# Mutations at the interface of a minibinder and a DUF1326 protein

The target was a bacterial DUF1326 domain-containing protein.

Target sequence: MSRTMRFSLLAAAMTLASISALAQKPMPPPDWSMNATIIEACSCPMFCQCYFATEPAAHHDMSGMSHGGEASHYCKFNNAFQVNKGSYGDVKLDGAKFWVYGDLGGDFSKGQMDWGVVTFDKSLTPAQREGIAAILGHLYPVTWNSLTTAEGMMEWVAGPEESYATLDGGKSAEVRLSTKTLNRNMGGKPMVMENLKYWGAPRNDGFVMMPNTVEAVRTGAKPFEFKGTNGFMITVDITSKDVSAPGKG

Starting minibinder sequence: MRVPLKNIKQAPGRNRSSDDDILLIPTEDDDGSILVDIEINGRKLPQRIRMPRPPEETLVRLALALYDIDLDNEEAREEIAERVREAAR

Co-folded model of the target and the binder:
């Protein structure tokens, strides 16, 4: 619908300036892809308010996740990844483990997050870390007041009724999820949230709801620990073609 | 079955008020699982929850989350549970 923009001929005149802007850009990034499973938990109650936002996915108020009243707005999270299949250019990411923990803050509806730490499993090469960081920028298309990197020894174990991940044997961070605490009479079968987008990823297999039994960050200046709050497993799929496609929702 | 939740007395009013018109619509799928659709003020959410067979408690917890009511609010839990039971009759 080239005419719905009301200014087709003037837009053509503006393309000269746009071409100049493109000429200033560095080489395009390589093709990339990532299919990854995430063990995720956060401080909000199960079911997290974020499941039910009717506005754009980045807009929701975390006041319902706070404890101690109105002034304590936060969403403290642990997102532990294992890459099922992926690449960044020639760099293979299959089996890579990495972790993002932090706090989204009280007003992240505008895409401004409080703080985060991206932690790479120590086995990852510098090229793998660079590729993962680039892909994470597309998976979480947000800005951070503070974003830092770290490394650690990561364990990541998925199962149908229980899943867990640890950093440094749990000394730095730990997430444990279970279906048993939510649906104890349902034979361990989980509830699944369908038709909900996970951040910047256009495809996923559903949010498999598994409340946490441990949700902890035990290192750094702002440690936290929760139990029995939100948790889920999800497999997401995202490629470089998804972020360059015109008119995507 | 339709579970109307409007005017829950215990809603805190932070994210959603007690007069928001929230409707839970569980239906059975061919495999015996329950699909719960949610309407808020007449607008159906695109996401839905698939459950093997929700006990009353699960629908109550969903309602609490939709209204941002603490899970330990016993008065709200009982008020919502009564609406779930009424809808099931």
């Amino acid at each position: 619908m080239s005419r719905t923009m009301r200014f087709s001929l003037l837009a053509a005149a503006m393309t000269l300036a746009s071409i100049s802007a493109l000429a200033q850009k560095p080489m395009p990034p390589p093709d990339w892809s990532m299919n990854a499973t995430i063990i995720e938990a956060c401080s909000c109650p199960m079911f997290c308010q974020c499941y039910f936002a009717t506005e754009p996915a980045a807009h929701h108020d975390m006041s319902g996740m706070s404890h101690g009243g109105e002034a304590s707005h936060y969403c403290k999270f642990n997102n532990a990844f294992q890459v099922n299949k992926g690449s960044y250019g020639d760099v293979k990411l299959d089996g890579a483990k990495f972790w993002v923990y932090g706090d989204l803050g009280g007003d992240f509806s505008k895409g401004q997050m409080d703080w985060g730490v991206v932690t790479f499993d120590k086995s990852l090469t510098p090229a793998q870390r660079e590729g993962i960081a680039a892909i994470l920028g597309h998976l979480y298309p947000v800005t951070w007041n503070s974003l830092t990197t770290a490394e650690g020894m990561m364990e990541w174990v998925a199962g149908p009724e229980e899943s867990y991940a640890t950093l440094d044997g749990g000394k730095s961070a730990e997430v444990r999820l279970s279906t048993k605490t939510l649906n104890r009479n349902m034979g361990g079968k989980p509830m699944v949230m369908e038709n909900l987008k996970y951040w910047g990823a256009p495809r996923n297999d559903g949010f498999v709801m598994m409340p946490n039994t441990v949700e902890a960050v035990r290192t750094g200046a702002k440690p936290f620990e929760f139990k029995g709050t939100n948790g889920f497993m999800i497999t997401v799929d995202i490629t470089s073609k998804d972020v360059s496609a015109p008119g995507k929702g | 079955m339709r579970v109307p939740l409007k005017n829950i007395k215990q809603a805190p009013g932070r994210n959603r008020s007690s007069d928001d018109d929230i409707l839970l619509i569980p239906t059975e799928d061919d495999d015996g699982s329950i699909l719960v659709d949610i309407e808020i003020n007449g607008r159906k959410l695109p996401q839905r929850i698939r459950m093997p067979r929700p006990p009353e408690e699960t629908l109550v917890r969903l309602a609490l989350a939709l209204y941002d009511i603490d899970l330990d609010n016993e008065e709200a839990r009982e008020e919502i549970a009564e609406r779930v039971r009424e809808a099931a009759r």

All structures and outcomes below were predicted rather than measured, and real binding may differ.

## The binder's strands and adjoining loops

Design 1 introduced L45Y+P52I+D68I into the starting binder. These loop residues had rested against target T54, target M186 and K189, and target Q49, respectively. The combination was computed to be strongly unfavorable. No reliable binding arrangement emerged, so the loss could not be traced to a contact, and the starting sequence was kept.

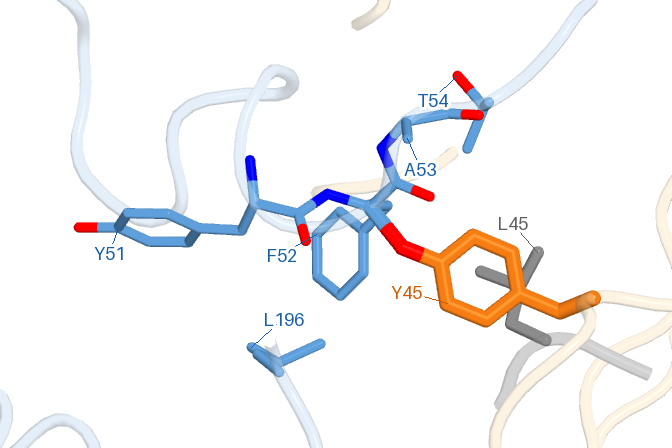
L45Y near target F52 and T54, with the old side chain in gray, the new one in orange and target residues in blue. These views use one predicted model apiece and draw its polar contacts as dashes; the discussion ignores those that don't recur across predictions.

Design 2 carried Q47R+L62A+L71F. Binder Q47 had hydrogen-bonded to the backbone of target Y51 and lain against target M193 and L196. Binder L62 had covered target F47 and F52, while L71 had grazed target P45 and M46. The result was computed to be highly unfavorable, and the binder could not be placed with confidence. Arginine may have fitted the glutamine's site poorly, or alanine may have left the phenylalanines uncovered.

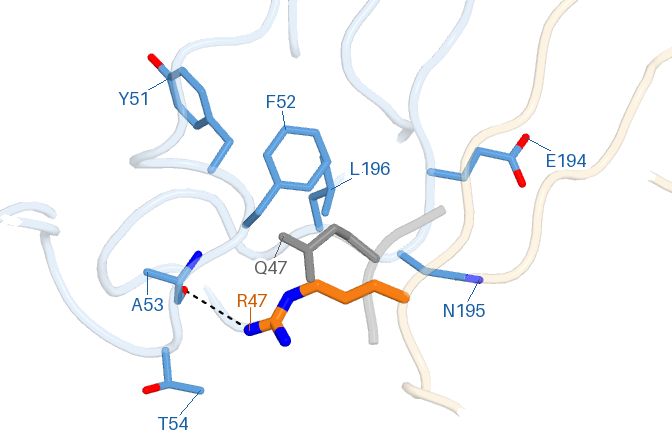
Q47R beside target Y51, F52, N195 and L196.

In design 3, I38K+R53M+R61Y replaced residues that had met target F52, M186 (only lightly) and F47, respectively. This set was computed to be strongly unfavorable. The binder shifted: M53 lay against target N185 and M186 and Y61 against target L182 and M191, but K38 scarcely reached target F52. Binder L62 also lost that ring, and binder R48 lost its salt bridge to target E194. The new packing apparently did not repay these losses.

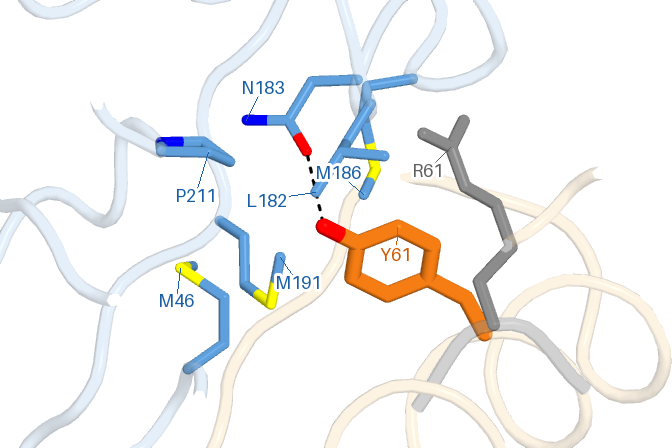
R61Y near target L182, M186 and M191, with the old binder superimposed on the new pose.

Design 4 tested L35F+R53A+Y67E. Binder L35 had brushed target E194, R53 had brushed target M186, and Y67 had no lasting target contact. The mutations were computed to be very unfavorable. Contacts at these positions hardly changed and explained little, although binder R48 again lost its salt bridge, while binder Q47 gained contact with target F52.

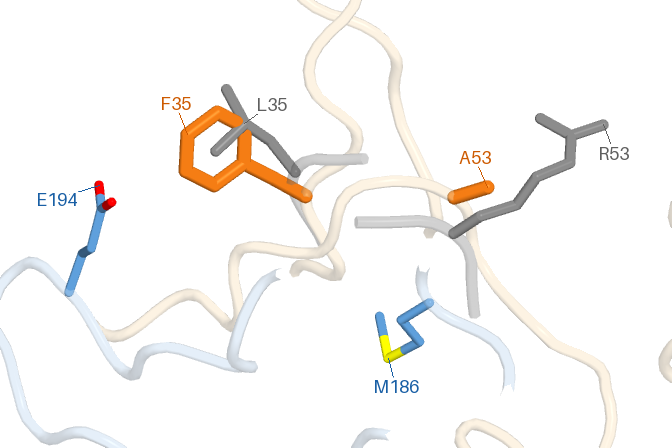
R53A and L35F with target M186 and E194.

Design 5 combined I38L+P46Y+R50E. Binder I38 had leaned on target F52, and the backbone of P46 had hydrogen-bonded to target N195. Binder R50 had paired its backbone with target V192 and formed a salt bridge with target E194. Together the mutations were computed to be strongly unfavorable, yielding no dependable pose. Reversing the charge beside target E194 plausibly turned attraction into repulsion, though this was not tested alone.

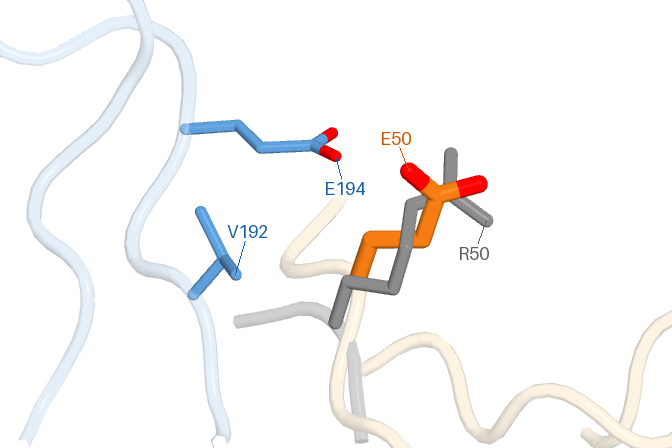
R50E near target V192 and E194, with the variant superimposed on the earlier pose.

## The binder's helix and the target's phenylalanines

Design 6 made the mutations Q10L+S17T+T58I. Binder Q10 and S17 lay in loops without persistent target contacts, whereas T58, in the helix, had packed against target F47 and M191. This combination was computed to be favorable and became the best design so far. Binder I58 kept those partners and added target L182, while L10 and T17 formed no steady contacts. Exchanging a hydroxyl for more hydrocarbon probably suited this nonpolar patch, although the loop mutations may have contributed.

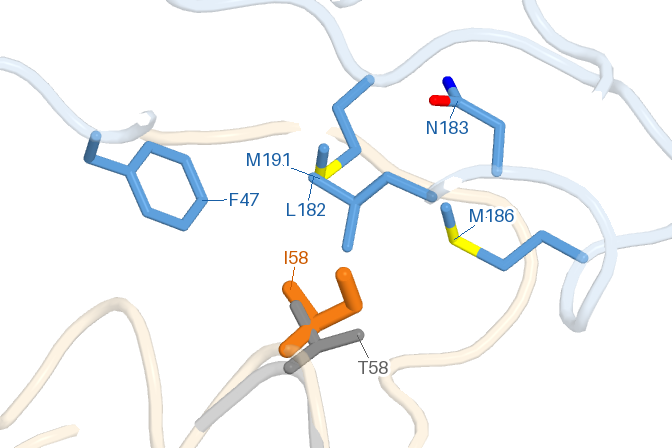
T58I among target F47, L182, M186 and M191.

Design 7 added L45F+E57L+L62M to design 6. There, binder L45 had only skimmed target F52 and T54, E57 had skimmed target L182, and L62 had spanned target F47 and F52. The additions were computed to be strongly unfavorable. In a shifted pose, F45 pressed on target F52 and T54, but L57 made no steady contact and M62 retained only target F47. The R48 salt bridge to the target also disappeared, suggesting that the local gain came at the expense of the wider fit.

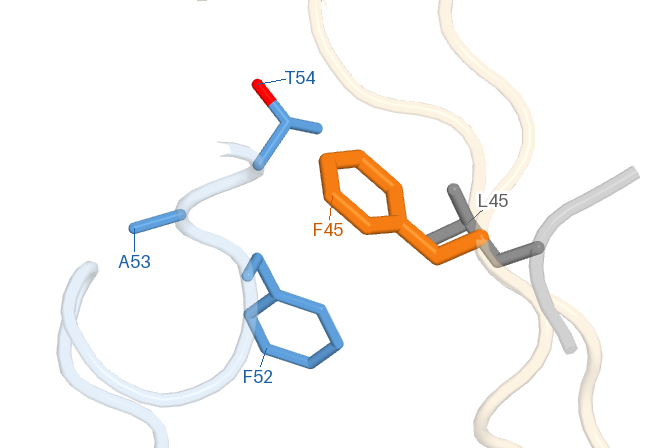
L45F beside target F52, A53 and T54.

Design 8, also built on design 6, contained I38V+R61F+L62M. Binder I38 and L62 had shared target F52, with L62 also meeting target F47. Binder R61 had lain along target F47 and L182 and hydrogen-bonded to the backbone of target M46. The outcome was computed to be highly unfavorable. The binder moved, and F61 touched target F47, L182, M186 and M191, but V38 and M62 lost steady contact and the R48 salt bridge broke. Extra aromatic packing seemed a poor substitute for covering target F52.

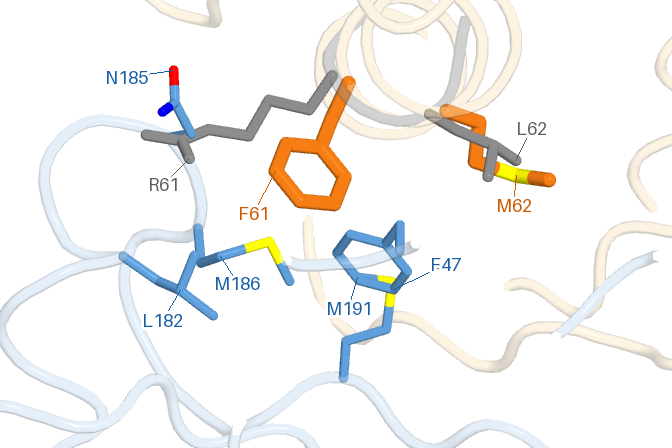
R61F and L62M near target F47, L182, M186 and M191, with the old binder superimposed on the new pose.

In design 9, I38R+R43I+R61M altered the same contacts of binder I38 and R61, along with a loop arginine that had no steady target partner. These mutations were computed to be strongly unfavorable, and no convincing complex formed. Placing a charge against target F52 or removing the hydrogen bond from binder R61 could have been responsible. Design 6 remained the best design so far.

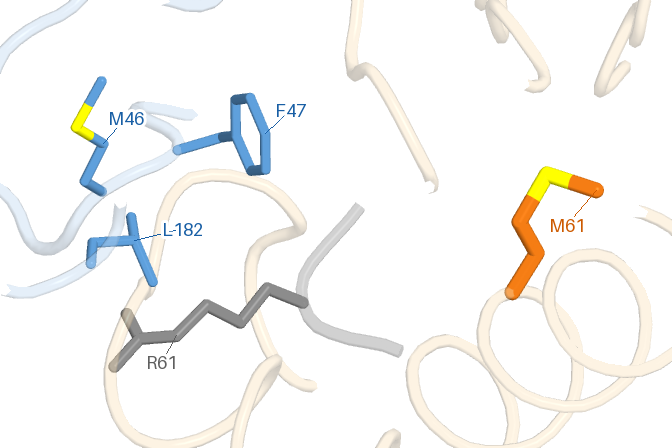
R61M near target M46, F47 and L182, with the variant superimposed on the earlier pose.

## The helix and its flanking loops

Design 10 introduced P55S+D68G+L71P on either side of the helix. Binder P55 had rested on target N185 and M186, D68 had touched and hydrogen-bonded to target Q49, and L71 had no stable contact. The set was computed to be favorable, replacing design 6 as the best design so far and the parent for further mutations. S55, G68 and P71 only grazed target M186, Q49 and P45, respectively. However, binder P52 gained target P190 and M191, and binder Q47 gained target F52. Altered loop flexibility may have let these residues settle closer.

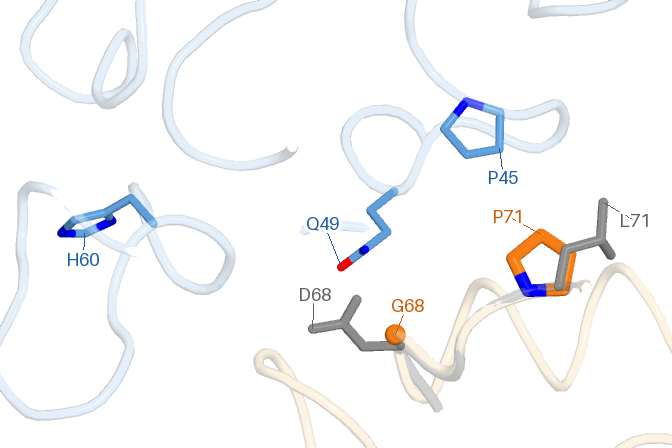
D68G and L71P near target P45, Q49 and H60.

Design 11 tried I38F+E57Q+L62K. Binder I38 had contacted target F52, E57 had hydrogen-bonded to target N185, and L62 had bridged target F47 and F52. The trio was computed to be very unfavorable, leaving the binder's position uncertain. A lysine would be costly to bury between aromatic rings, and a phenylalanine at binder position 38 may have added crowding.

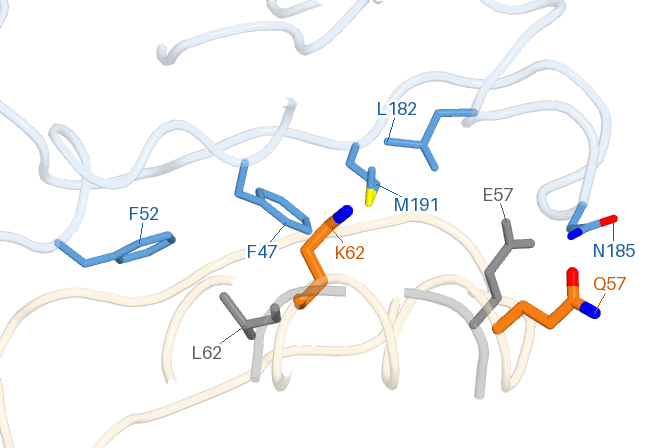
L62K and E57Q near target F47, F52 and N185, with the variant superimposed on the earlier pose.

Design 12 applied I38F+R61L+L62W to the same region, where binder I38 and L62 had covered target F52, L62 had also met target F47, and R61 had touched target F47 and L182. This too was computed to be strongly unfavorable, with no trustworthy pose. All the new residues were nonpolar, which suggested that shape mattered here as well as hydrophobicity.

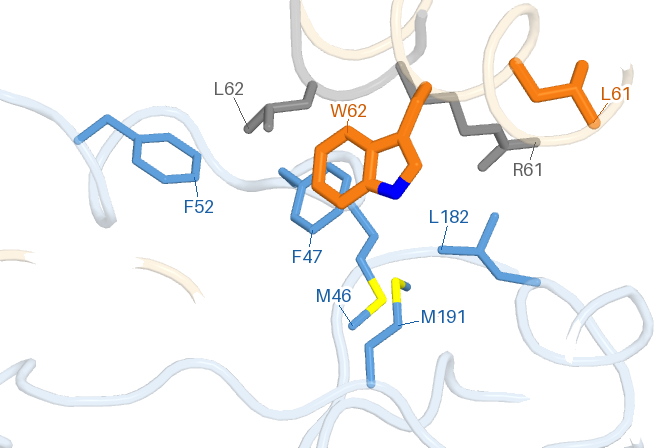
L62W and R61L near target F47, F52 and L182, with the variant superimposed on the earlier pose.

Design 13 comprised L35F+R61H+A65L. Binder L35 had just reached target E194, while R61 and A65 had both lain on target F47, with R61 extending to target L182. The change was computed to be highly unfavorable. The binder was displaced, bringing F35 against target E194, H61 against target T181, and L65 against target L182 and P211. Binder I38 left target F52, and binder Q47 lost its hydrogen bond to target Y51. The leucine may have been too large for the alanine's space.

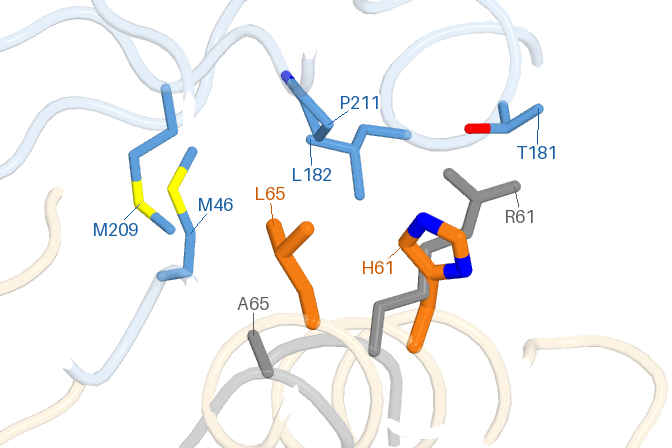
A65L and R61H near target T181, L182 and P211, with the old binder superimposed on the new pose.

In design 14, S55P+I58V+R61Q restored the original proline where serine had brushed target M186. Binder I58 had touched target F47, L182, M186 and M191, and R61 had touched target F47 and L182. The combination was computed to be strongly unfavorable. P55 packed on target M186, but V58 kept only target F47 and M191, and Q61 lay on target M46 and F47. Neither shorter side chain reached target L182. Binder P52 also lost the contacts gained in design 10, hinting that proline at position 55 constrained this loop.

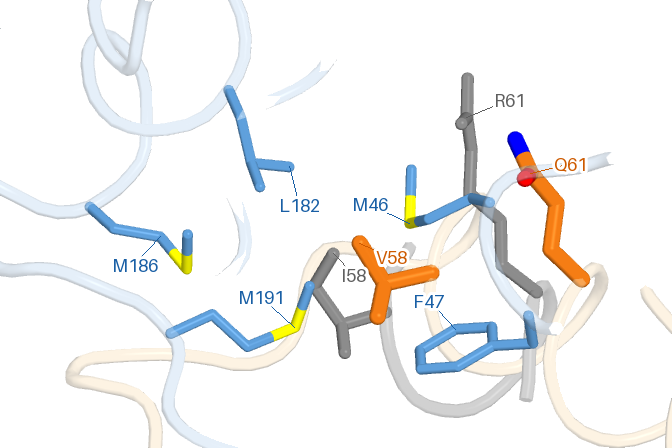
I58V and R61Q among target M46, F47, L182, M186 and M191.

## The paired strand and its neighbors

Design 15 carried R50M+P52W+S55W. Binder R50 had bonded to the backbone of target V192 and the charge of target E194. Binder P52 had nestled among target M186, K189, P190 and M191, and S55 had lightly touched target M186. These mutations were computed to be unfavorable. M50 preserved the backbone pairing and packed on target V192, but gave up the salt bridge. W52 retained only target M186 and K189, and W55 made no lasting contact. Keeping the strand paired may have limited the damage.

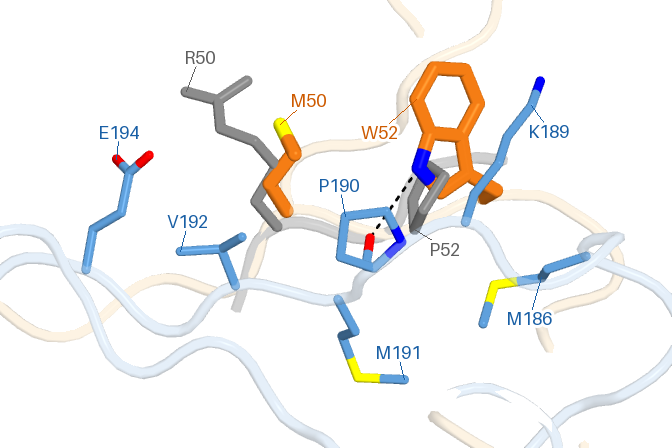
P52W and R50M near target M186, K189, V192 and E194.

Design 16 introduced R48Y+I49Y+L66E. Binder R48 had held target E194 through both backbone hydrogen bonding and a salt bridge. Binder I49 had sat among target F47, F52, M191 and M193, and L66 had rested on target F52. The result was computed to be strongly unfavorable, and no credible arrangement was found. Lost charge pairing, crowding by tyrosine and an acid beside a nonpolar ring were all plausible causes.

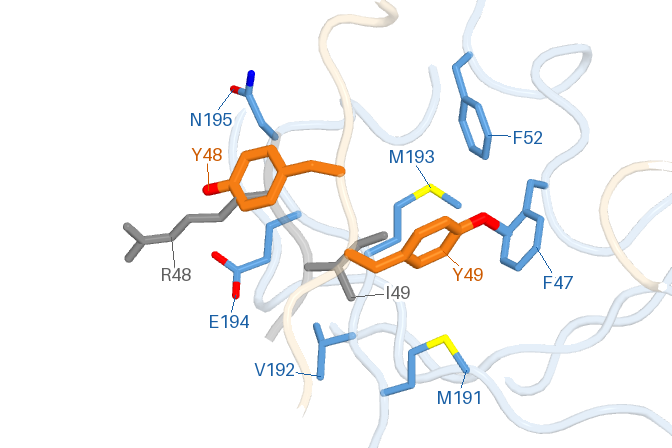
I49Y and R48Y with target F47, F52, M191, M193 and E194.

Design 17 tested R16P+Q47R+P52N. Binder R16 had grazed target F52, and Q47 had hydrogen-bonded to target Y51 while touching target F52, M193 and L196. Binder P52 had occupied its site beside target M186 and K189 to M191. The set was computed to be very unfavorable. In a shifted pose, P16 had no steady contact, R47 bonded to the backbone of target N195, and N52 bonded to that of target V192. Binder I49 lost target F47 and binder I58 lost target L182, so the new hydrogen bonds seemingly came at the cost of nonpolar packing.

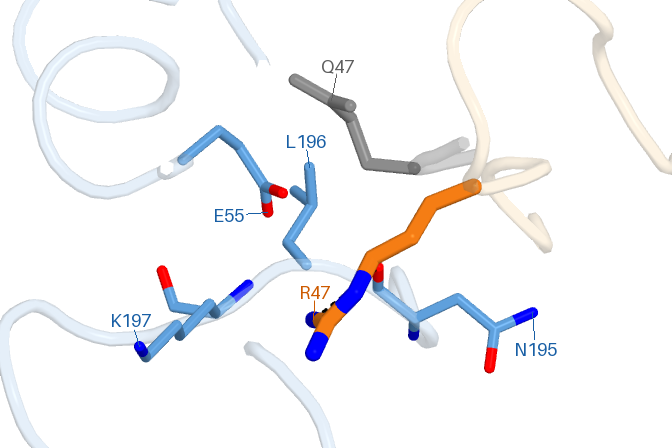
Q47R near target N195, L196 and K197, with the old binder superimposed on the new pose.

## The interface as a whole

Design 10 was the best overall, carrying Q10L+S17T+T58I+P55S+D68G+L71P. It was computed to be far more favorable than the starting binder, and its interface was predicted with confidence.

Final sequence: MRVPLKNIKLAPGRNRTSDDDILLIPTEDDDGSILVDIEINGRKLPQRIRMPRPSEEILVRLALALYGIDPDNEEAREEIAERVREAAR

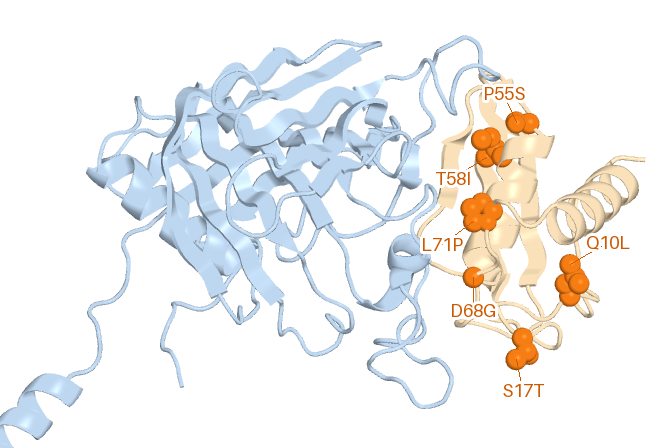
The final complex, with the target in pale blue, the binder in pale orange and side chains that differ from the start as orange spheres.

Because mutations were always made in groups, preferences at single positions remained inferences. The predictions favored a binder strand paired with target V192 and E194, with arginines at binder positions 48 and 50 to meet the glutamate. Binder I49 faced the target's phenylalanines and methionines. Flanking this strand, binder Q47 bonded to the backbone of target Y51, and a compact P52 fitted beside target M186 and P190.

Over target F47 and F52, the predictions favored aliphatic side chains of particular shapes: binder I38, I58, L62 and L66, with a small A65. Binder I58 and the long R61 extended this cover to target L182. Every design that replaced binder I38, R61 or L62 fared much worse, even when the replacement was chemically similar.

The predictions argued against charges at the aliphatic positions, bulky aromatics in already filled sites, an acid facing target E194, and new contacts gained by displacing the binder. They favored fuller nonpolar packing at binder position 58 and changes to the loops around the helix that left the paired strand and the phenylalanine contacts intact.